Interviewer: A lone glutamate sits among the mostly nonpolar side chains of this site on a NUDIX domain protein from Pseudomonadota.

The target sequence: MPLVMRSGGLTVLLTRRTAHLSSHAGQISFPGGRSEAFDSSPCDTALRETEEEVGLARGHVEVIGRLPDYLTGTGFCVTPVVGLVAPPFELSADPSEVDEIFEVPLAFLMNGAHHQRLSAELPAGRRSFYAMPYERFYIWGATAGMLRNLFHFLRA

The starting minibinder, 67 residues long: MSRKQYKEMMRIAGDSIAAKEIILLLYYFLSGSEKDRYIRILNKMLKHGIINSDQYNRLKAVVERMR

Structure prediction before any mutation:
Amino acid sequence: MPLVMRSGGLTVLLTRRTAHLSSHAGQISFPGGRSEAFDSSPCDTALRETEEEVGLARGHVEVIGRLPDYLTGTGFCVTPVVGLVAPPFELSADPSEVDEIFEVPLAFLMNGAHHQRLSAELPAGRRSFYAMPYERFYIWGATAGMLRNLFHFLRA
Amino acid sequence: MSRKQYKEMMRIAGDSIAAKEIILLLYYFLSGSEKDRYIRILNKMLKHGIINSDQYNRLKAVVERMR
Repeated sequence: MPLVMRSGGLTVLLTRRTAHLSSHAGQISFPGGRSEAFDSSPCDTALRETEEEVGLARGHVEVIGRLPDYLTGTGFCVTPVVGLVAPPFELSADPSEVDEIFEVPLAFLMNGAHHQRLSAELPAGRRSFYAMPYERFYIWGATAGMLRNLFHFLRA
Repeated sequence: MSRKQYKEMMRIAGDSIAAKEIILLLYYFLSGSEKDRYIRILNKMLKHGIINSDQYNRLKAVVERMR
């Protein structure tokens, strides 16, 4: 979870995944989201994969902690790594992984009025998930779930 | 940091939305034994204009008193 230090408040750096990928096509996720498909990853792995996906140099990131493990609807276990990102920085999307890079105000995401709880019938049965629509971006599933866990962790 | 120290840091942050958000994150994620990490983050906040020099000095003094 890269939190960008902007003068008007922190933002969360997010990606839209490339639509031609066989899994998670067009989904909005944190940078380094591929490593979340395994149990837990070290902070260095998350930083390396973030740099590979969006070109964010590690020197711009101060890791401050981790959230509890998140179980995805597909059965993967993810440990979200929270880091502060200091501008200025240069971003370069890897077009094989990332269609778009964007930022959402942390204050928007930490406002429970913007959290929608939905359900759907999936092959593994009925599942609940969160969505946090922001402008043209539909943040949902595991990404919204981890942001909801941050919301609870900060007792906002 | 302690809850008392957190409240003091929030008062020093004044009307800086970003500074208050950062202090909240540090309250929940870092312990009082991680003074070097606190100082590095305060330095970045000053460098990027999130806090002014007076706020920086006051915040640094709170960090130095952590146990």

How do they meet?

Designer: Every structure here is modelled, and every verdict on binding is predicted from those models, not measured. The binder's second helix lies across target Leu10, Ile64, Phe153 and Leu154, while its third passes that glutamate, Glu62.

Interviewer: Take A18G, E21R and L26R. Binder Ala18 rests on target Gly9, Glu21 hydrogen-bonds to the backbone of target Leu10, and Leu26 grazes target Ile64. Do the mutations help or harm?

Designer: They harm predicted binding severely. The model gives no reliable placement, so there are no new contacts to read. Glycine may loosen the helix and the arginines may suit this surface poorly, but the effects can't be separated.

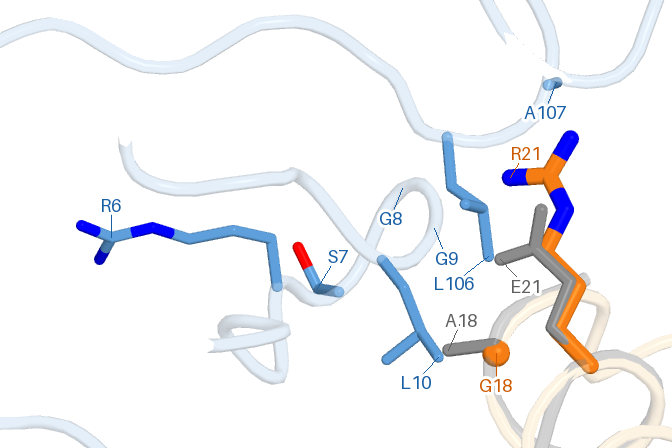
E21R and A18G laid onto the starting pose near target Gly9 and Leu10, with old side chains gray, new ones orange and target residues blue. Here and below, any dashes link polar atoms that lie close in one sampled model; only those that persist from model to model count as bonds in the text.

Interviewer: E21M alone replaces the glutamate bonded to target Leu10. Where does it land relative to the start?

Designer: Below it, by prediction. Methionine lies against target Leu10 and Leu106 but gives up the backbone hydrogen bond, and binder Phe29 loses target Leu150. Added nonpolar contact apparently can't replace that bond.

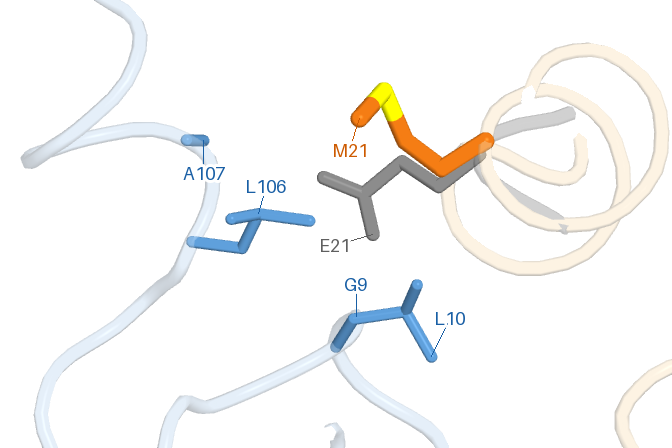
E21M beside target Leu10 and Leu106.

Interviewer: Binder Ile17 skims target Gly8 and Gly9, Leu24 leans on target Leu154, and Met45 just reaches target Met5. What do I17L, L24F and M45L do to the strength of the complex?

Designer: They are predicted to weaken it. Leu17 settles onto target Gly9 and the other two gain no partners, while binder Leu25, Phe29 and Leu30 lose target Leu3, Leu150 and Ile64, respectively. Together the mutations may disturb the helix's seating.

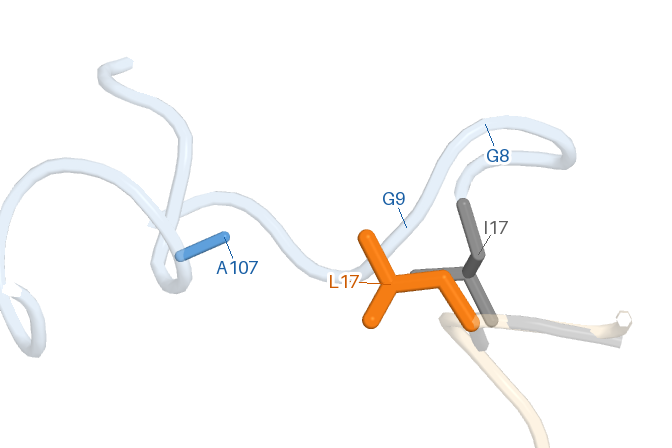
I17L beside target Gly8 and Gly9.

Interviewer: A18S adds a hydroxyl to the alanine on target Gly9. Does this variant show enhanced affinity?

Designer: No, predicted affinity is comparable, so alanine stays. Serine hydrogen-bonds to the backbones of target Arg6 and Gly9, but those bonds may only repay the cost of shedding water.

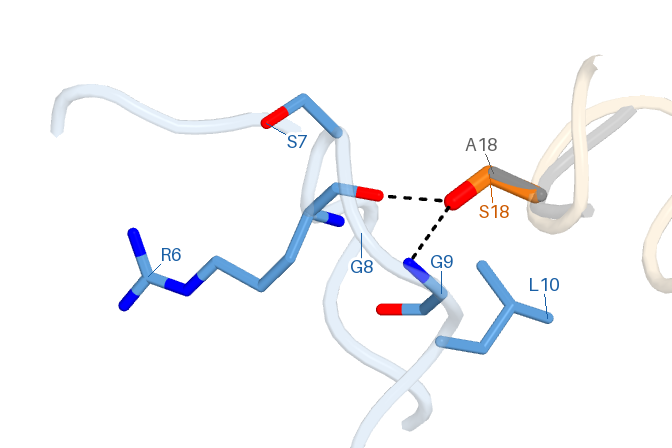
A18S beside target Arg6 and Gly9.

Interviewer: Consider L24Y, F29I and R40M. Binder Leu24 touches target Leu154, Arg40 forms a salt bridge with target Glu62, and Phe29 nestles among target Ile64, Gly65, Leu67, Val82, Leu150 and Phe153. How does recognition change?

Designer: It worsens in the model. Tyr24 adds a hydrogen bond to the backbone of target Leu154, but Ile29 misses target Leu150 and Phe153, and Met40 touches Glu62 without pairing charges. An underfilled pocket is a plausible cause, though it isn't isolated.

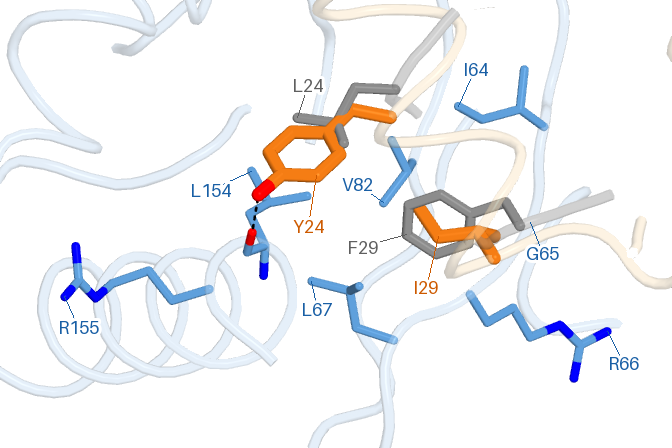
F29I and L24Y with target Ile64, Leu67, Val82 and Leu154.

Interviewer: If A18H replaces the alanine against target Gly9, would you call the binder stronger or weaker?

Designer: Weaker, as predicted here. Histidine reaches target Met5, Gly9 and Leu10 and bonds to the Arg6 backbone. However, binder Ile22 loses target Met5 and Leu84, and binder Leu25 loses target Ile64. The ring seems to gain its contacts at its neighbours' expense.

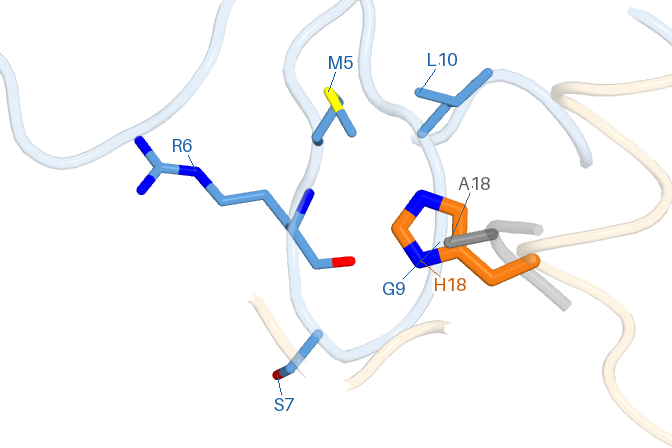
A18H among target Met5, Arg6, Gly9 and Leu10.

Interviewer: Binder Tyr28 lies against target Phe153 and Leu154. Tell me plainly whether Y28K helps or harms.

Designer: It helps predicted binding, and this variant becomes the working design. Lysine keeps both contacts and adds a hydrogen bond to the backbone of target Ala156. Its carbon chain probably supplies the packing while its amine reaches a polar partner.

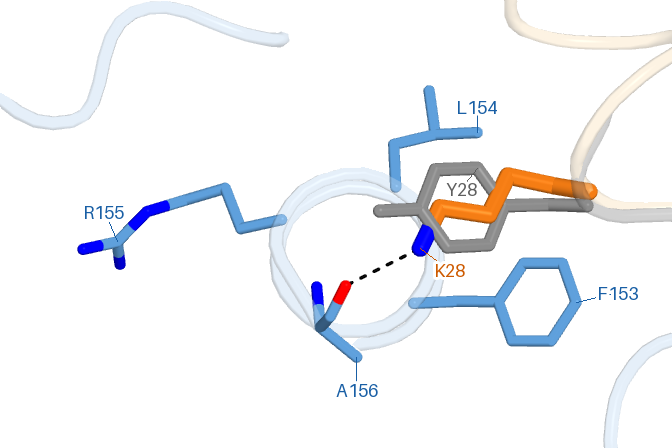
Y28K with target Phe153, Leu154 and Ala156.

Interviewer: E21M and F29V change the glutamate bonded to target Leu10 and the ring in the pocket around target Val82. Where does the pair land against the working design?

Designer: Far below it in the predictions. Met21 again trades its hydrogen bond for contact with target Leu106. Val29 falls short of target Leu67, Val82 and Leu150, and binder Leu25 leaves target Ile64. The losses at the two positions probably compound.

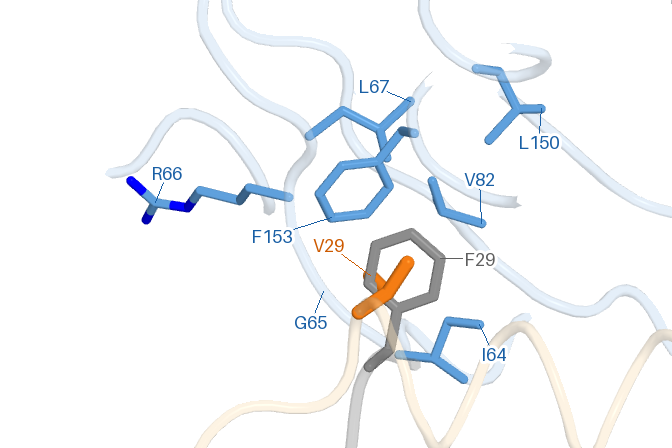
F29V with target Ile64, Leu67, Val82 and Phe153.

Interviewer: What do L24F, K28G and F29V do to the complex? Binder Leu24 and Lys28 share target Leu154, the lysine also bonds to target Ala156, and Phe29 fills its pocket.

Designer: They are expected to weaken it greatly. Phe24 keeps target Leu154, but Gly28 hardly meets the target, and Val29 loses target Leu67 and Leu150. Stripping two adjacent side chains likely removes too much packing, and glycine may also destabilise the helix.

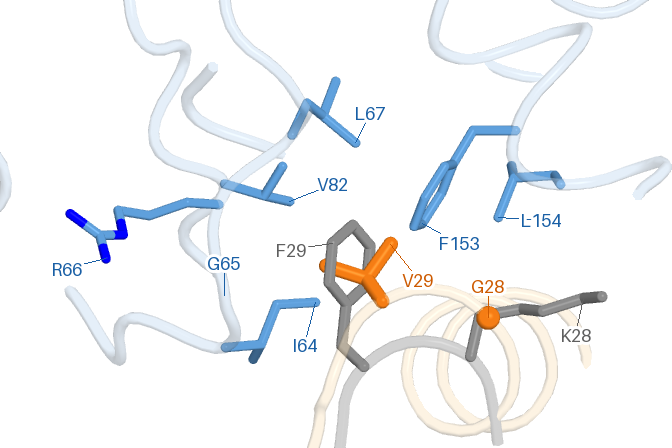
F29V and K28G near target Ile64, Phe153 and Leu154.

Interviewer: A18L enlarges the alanine on target Gly9. Is affinity enhanced over the working design?

Designer: No, computed affinity is similar, and the mutation isn't kept. Leucine adds target Met5 and Leu10, but binder Arg37 and Lys44 lose salt bridges to target Glu62, so gains and losses may cancel. Since leucine is tolerated, bulk alone doesn't explain the histidine result.

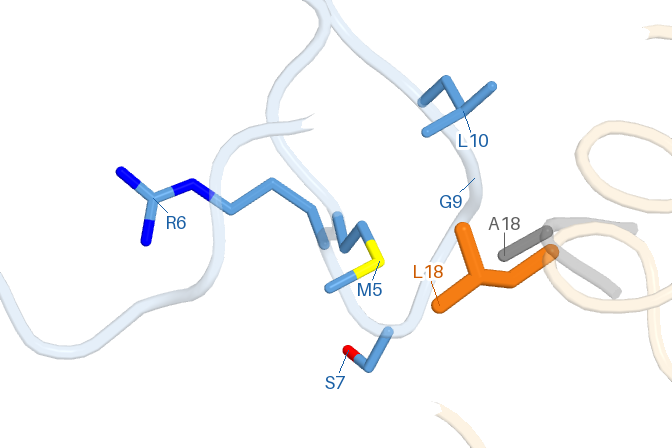
A18L among target Met5, Gly9 and Leu10.

Interviewer: In the working design, Arg37 pairs with target Glu62, while His48 touches target Ala86 and Pro87 and bonds to the proline's backbone. How do R37K and H48Q alter recognition?

Designer: Predicted recognition improves, and both join Y28K in the working design. Lys37 bonds to the backbone of target Val63, Gln48 keeps the bond and contact with target Pro87, and binder Lys44 now meets target Ala86. The third helix may sit more comfortably, though neither mutation can take the credit alone.

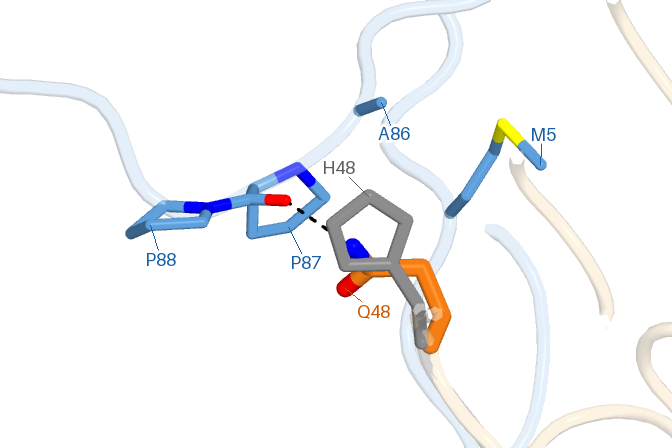
H48Q beside target Ala86 and Pro87.

Interviewer: Binder Met45 only brushes target Met5. Would M45Y make a stronger or weaker binder?

Designer: A weaker one, by prediction. Tyrosine presses against Met5, but binder Ile22 loses target Met5 and Leu10, and binder Leu25 loses target Ile64. The ring may be nudging the second helix out of place.

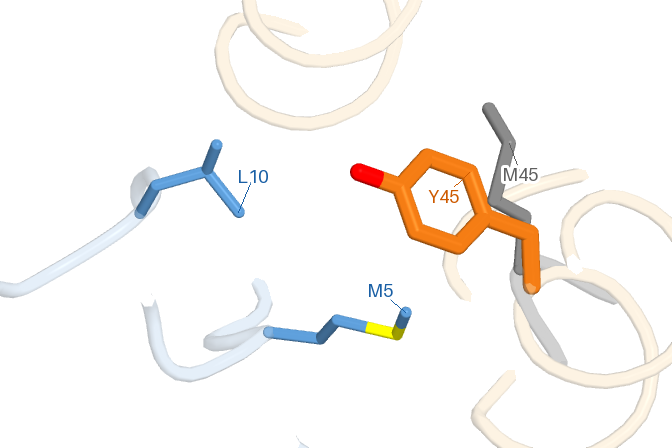
M45Y near target Met5 and Leu10.

Interviewer: A18K and L24H replace the residues resting on target Gly9 and Leu154. Do they help or harm?

Designer: They do great harm to predicted binding. Lys18 and His24 bond to the backbones of target Ser7 and Leu154, respectively, yet binder Leu25 again loses target Ile64. The new bonds perhaps fail to offset poorer packing and the partial burial of polar groups.

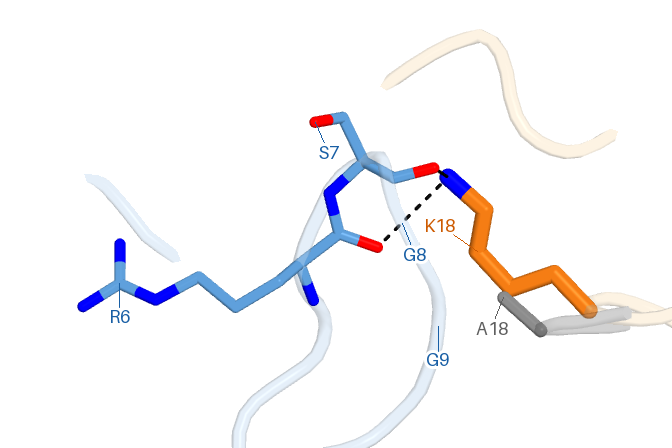
A18K beside target Ser7 and Gly9.

Interviewer: Binder Glu21 bonds to target Leu10, Leu26 grazes target Ile64, and Arg40 pairs with target Glu62. Where does a variant with E21N, L26I and R40Y land?

Designer: Below the working design in the model. Asn21 touches Leu10 without the hydrogen bond, Ile26 has no consistent partner, and Tyr40 lies against Glu62, which now pairs with binder Lys37. The missing bond at binder position 21 may matter, as with E21M, but binder Leu25 also slips off target Ile64.

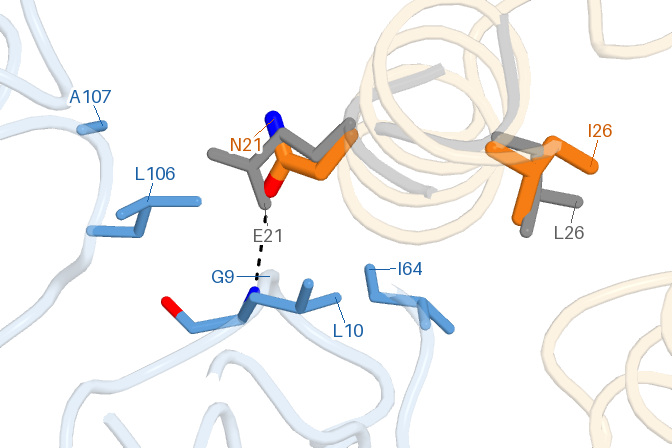
E21N and L26I with target Leu10 and Ile64.

Interviewer: Binder Leu24 meets target Leu154, Phe29 occupies its pocket, and Ile41 sits on target Glu62 and Leu84. What do L24P, F29W and I41W do to the complex's strength?

Designer: Its predicted strength falls sharply. Trp29 gains a backbone bond to target Arg66 but loses target Leu150, and Trp41 adds target Ile64. Pro24 makes no lasting contact, and binder Leu25 loses target Leu3 and Ile64. Proline may distort the helix, and the tryptophans may crowd the interface.

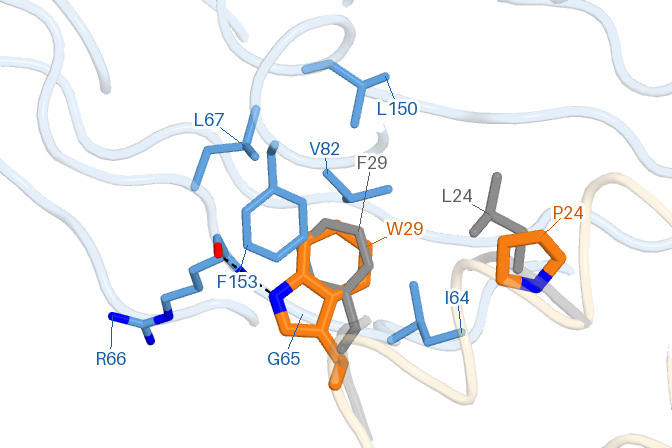
F29W and L24P with target Ile64, Arg66, Leu150 and Phe153.

Interviewer: R40K changes the arginine paired with target Glu62 but keeps its charge. Does affinity rise?

Designer: No, it is predicted to be comparable, and arginine stays. Lysine scarcely reaches Glu62, which suggests that this particular salt bridge contributes little.

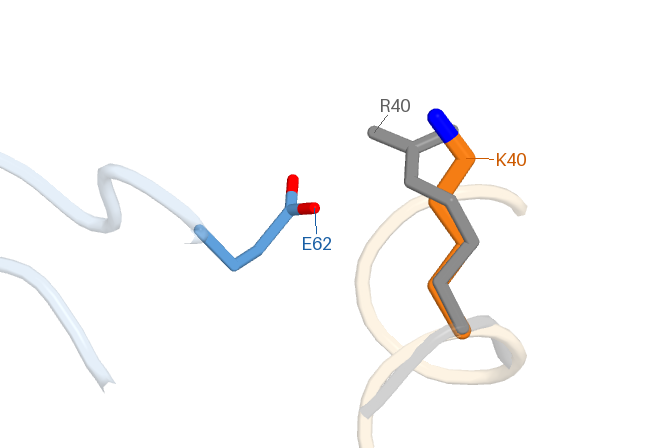
R40K near target Glu62.

Interviewer: Binder Leu25 touches target Leu3, Ile64 and Leu154, Gly32 lies in a loop without a regular partner, and Gln48 bonds to target Pro87. How do L25M, G32P and Q48N alter recognition?

Designer: It improves in the predictions, and all three are kept. Met25 retains leucine's partners and adds target Leu10, Asn48 preserves the Pro87 bond, and Pro32 still has no steady partner. Flexible methionine may fill the surface better and proline may stiffen the loop, but their shares are unknown.

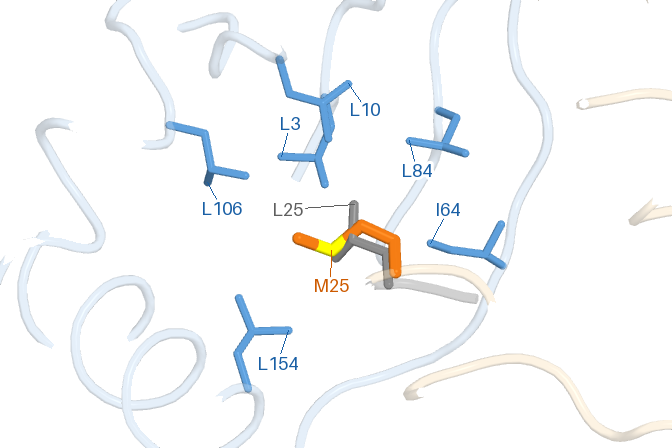
L25M among target Leu3, Leu10, Ile64 and Leu154.

Interviewer: Which design ranks highest overall?

Designer: That one, which is predicted to bind far better than the start, with a confidently modelled interface. It carries L25M, Y28K, G32P, R37K and H48N.

Its sequence: MSRKQYKEMMRIAGDSIAAKEIILMLYKFLSPSEKDKYIRILNKMLKNGIINSDQYNRLKAVVERMR

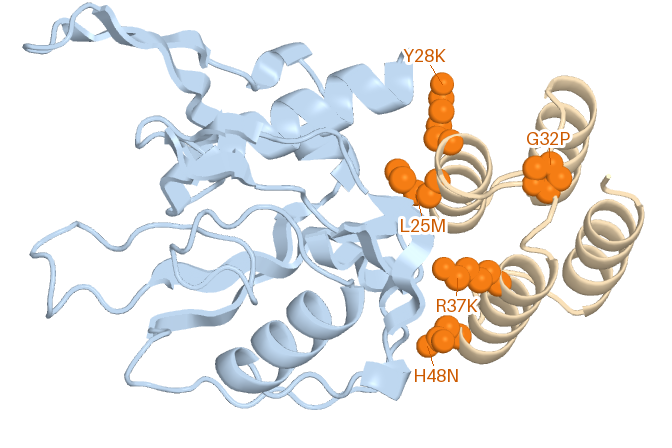
The whole final complex, target pale blue and binder pale orange, with side chains that differ from the start as orange spheres.

Interviewer: So what does this target want from a binder?

Designer: The predictions favor a nonpolar core on the second helix: Ile22 against target Met5 and Leu10, Met25 spanning target Leu3, Leu10, Ile64 and Leu154, and Phe29 reaching target Leu150 and Phe153. Around it they favor polar side chains that bond to the target's backbone: binder Glu21 to Leu10, Lys28 to Ala156, Lys37 to Val63, and an amide at position 48 to Pro87. Binder position 18 accepts alanine, serine or leucine, and position 40 takes arginine or lysine.

They disfavor losing the binder's Glu21 bond, or placing histidine at 18 or tyrosine at 45. Replacing Phe29 or Leu24, or putting glycine or proline into the second helix, also fares poorly, though those changes appear only in combinations. Above all, avoid buying new contacts at the core's expense: every variant in which binder position 25 is seen to lose target Ile64 is predicted to bind less well.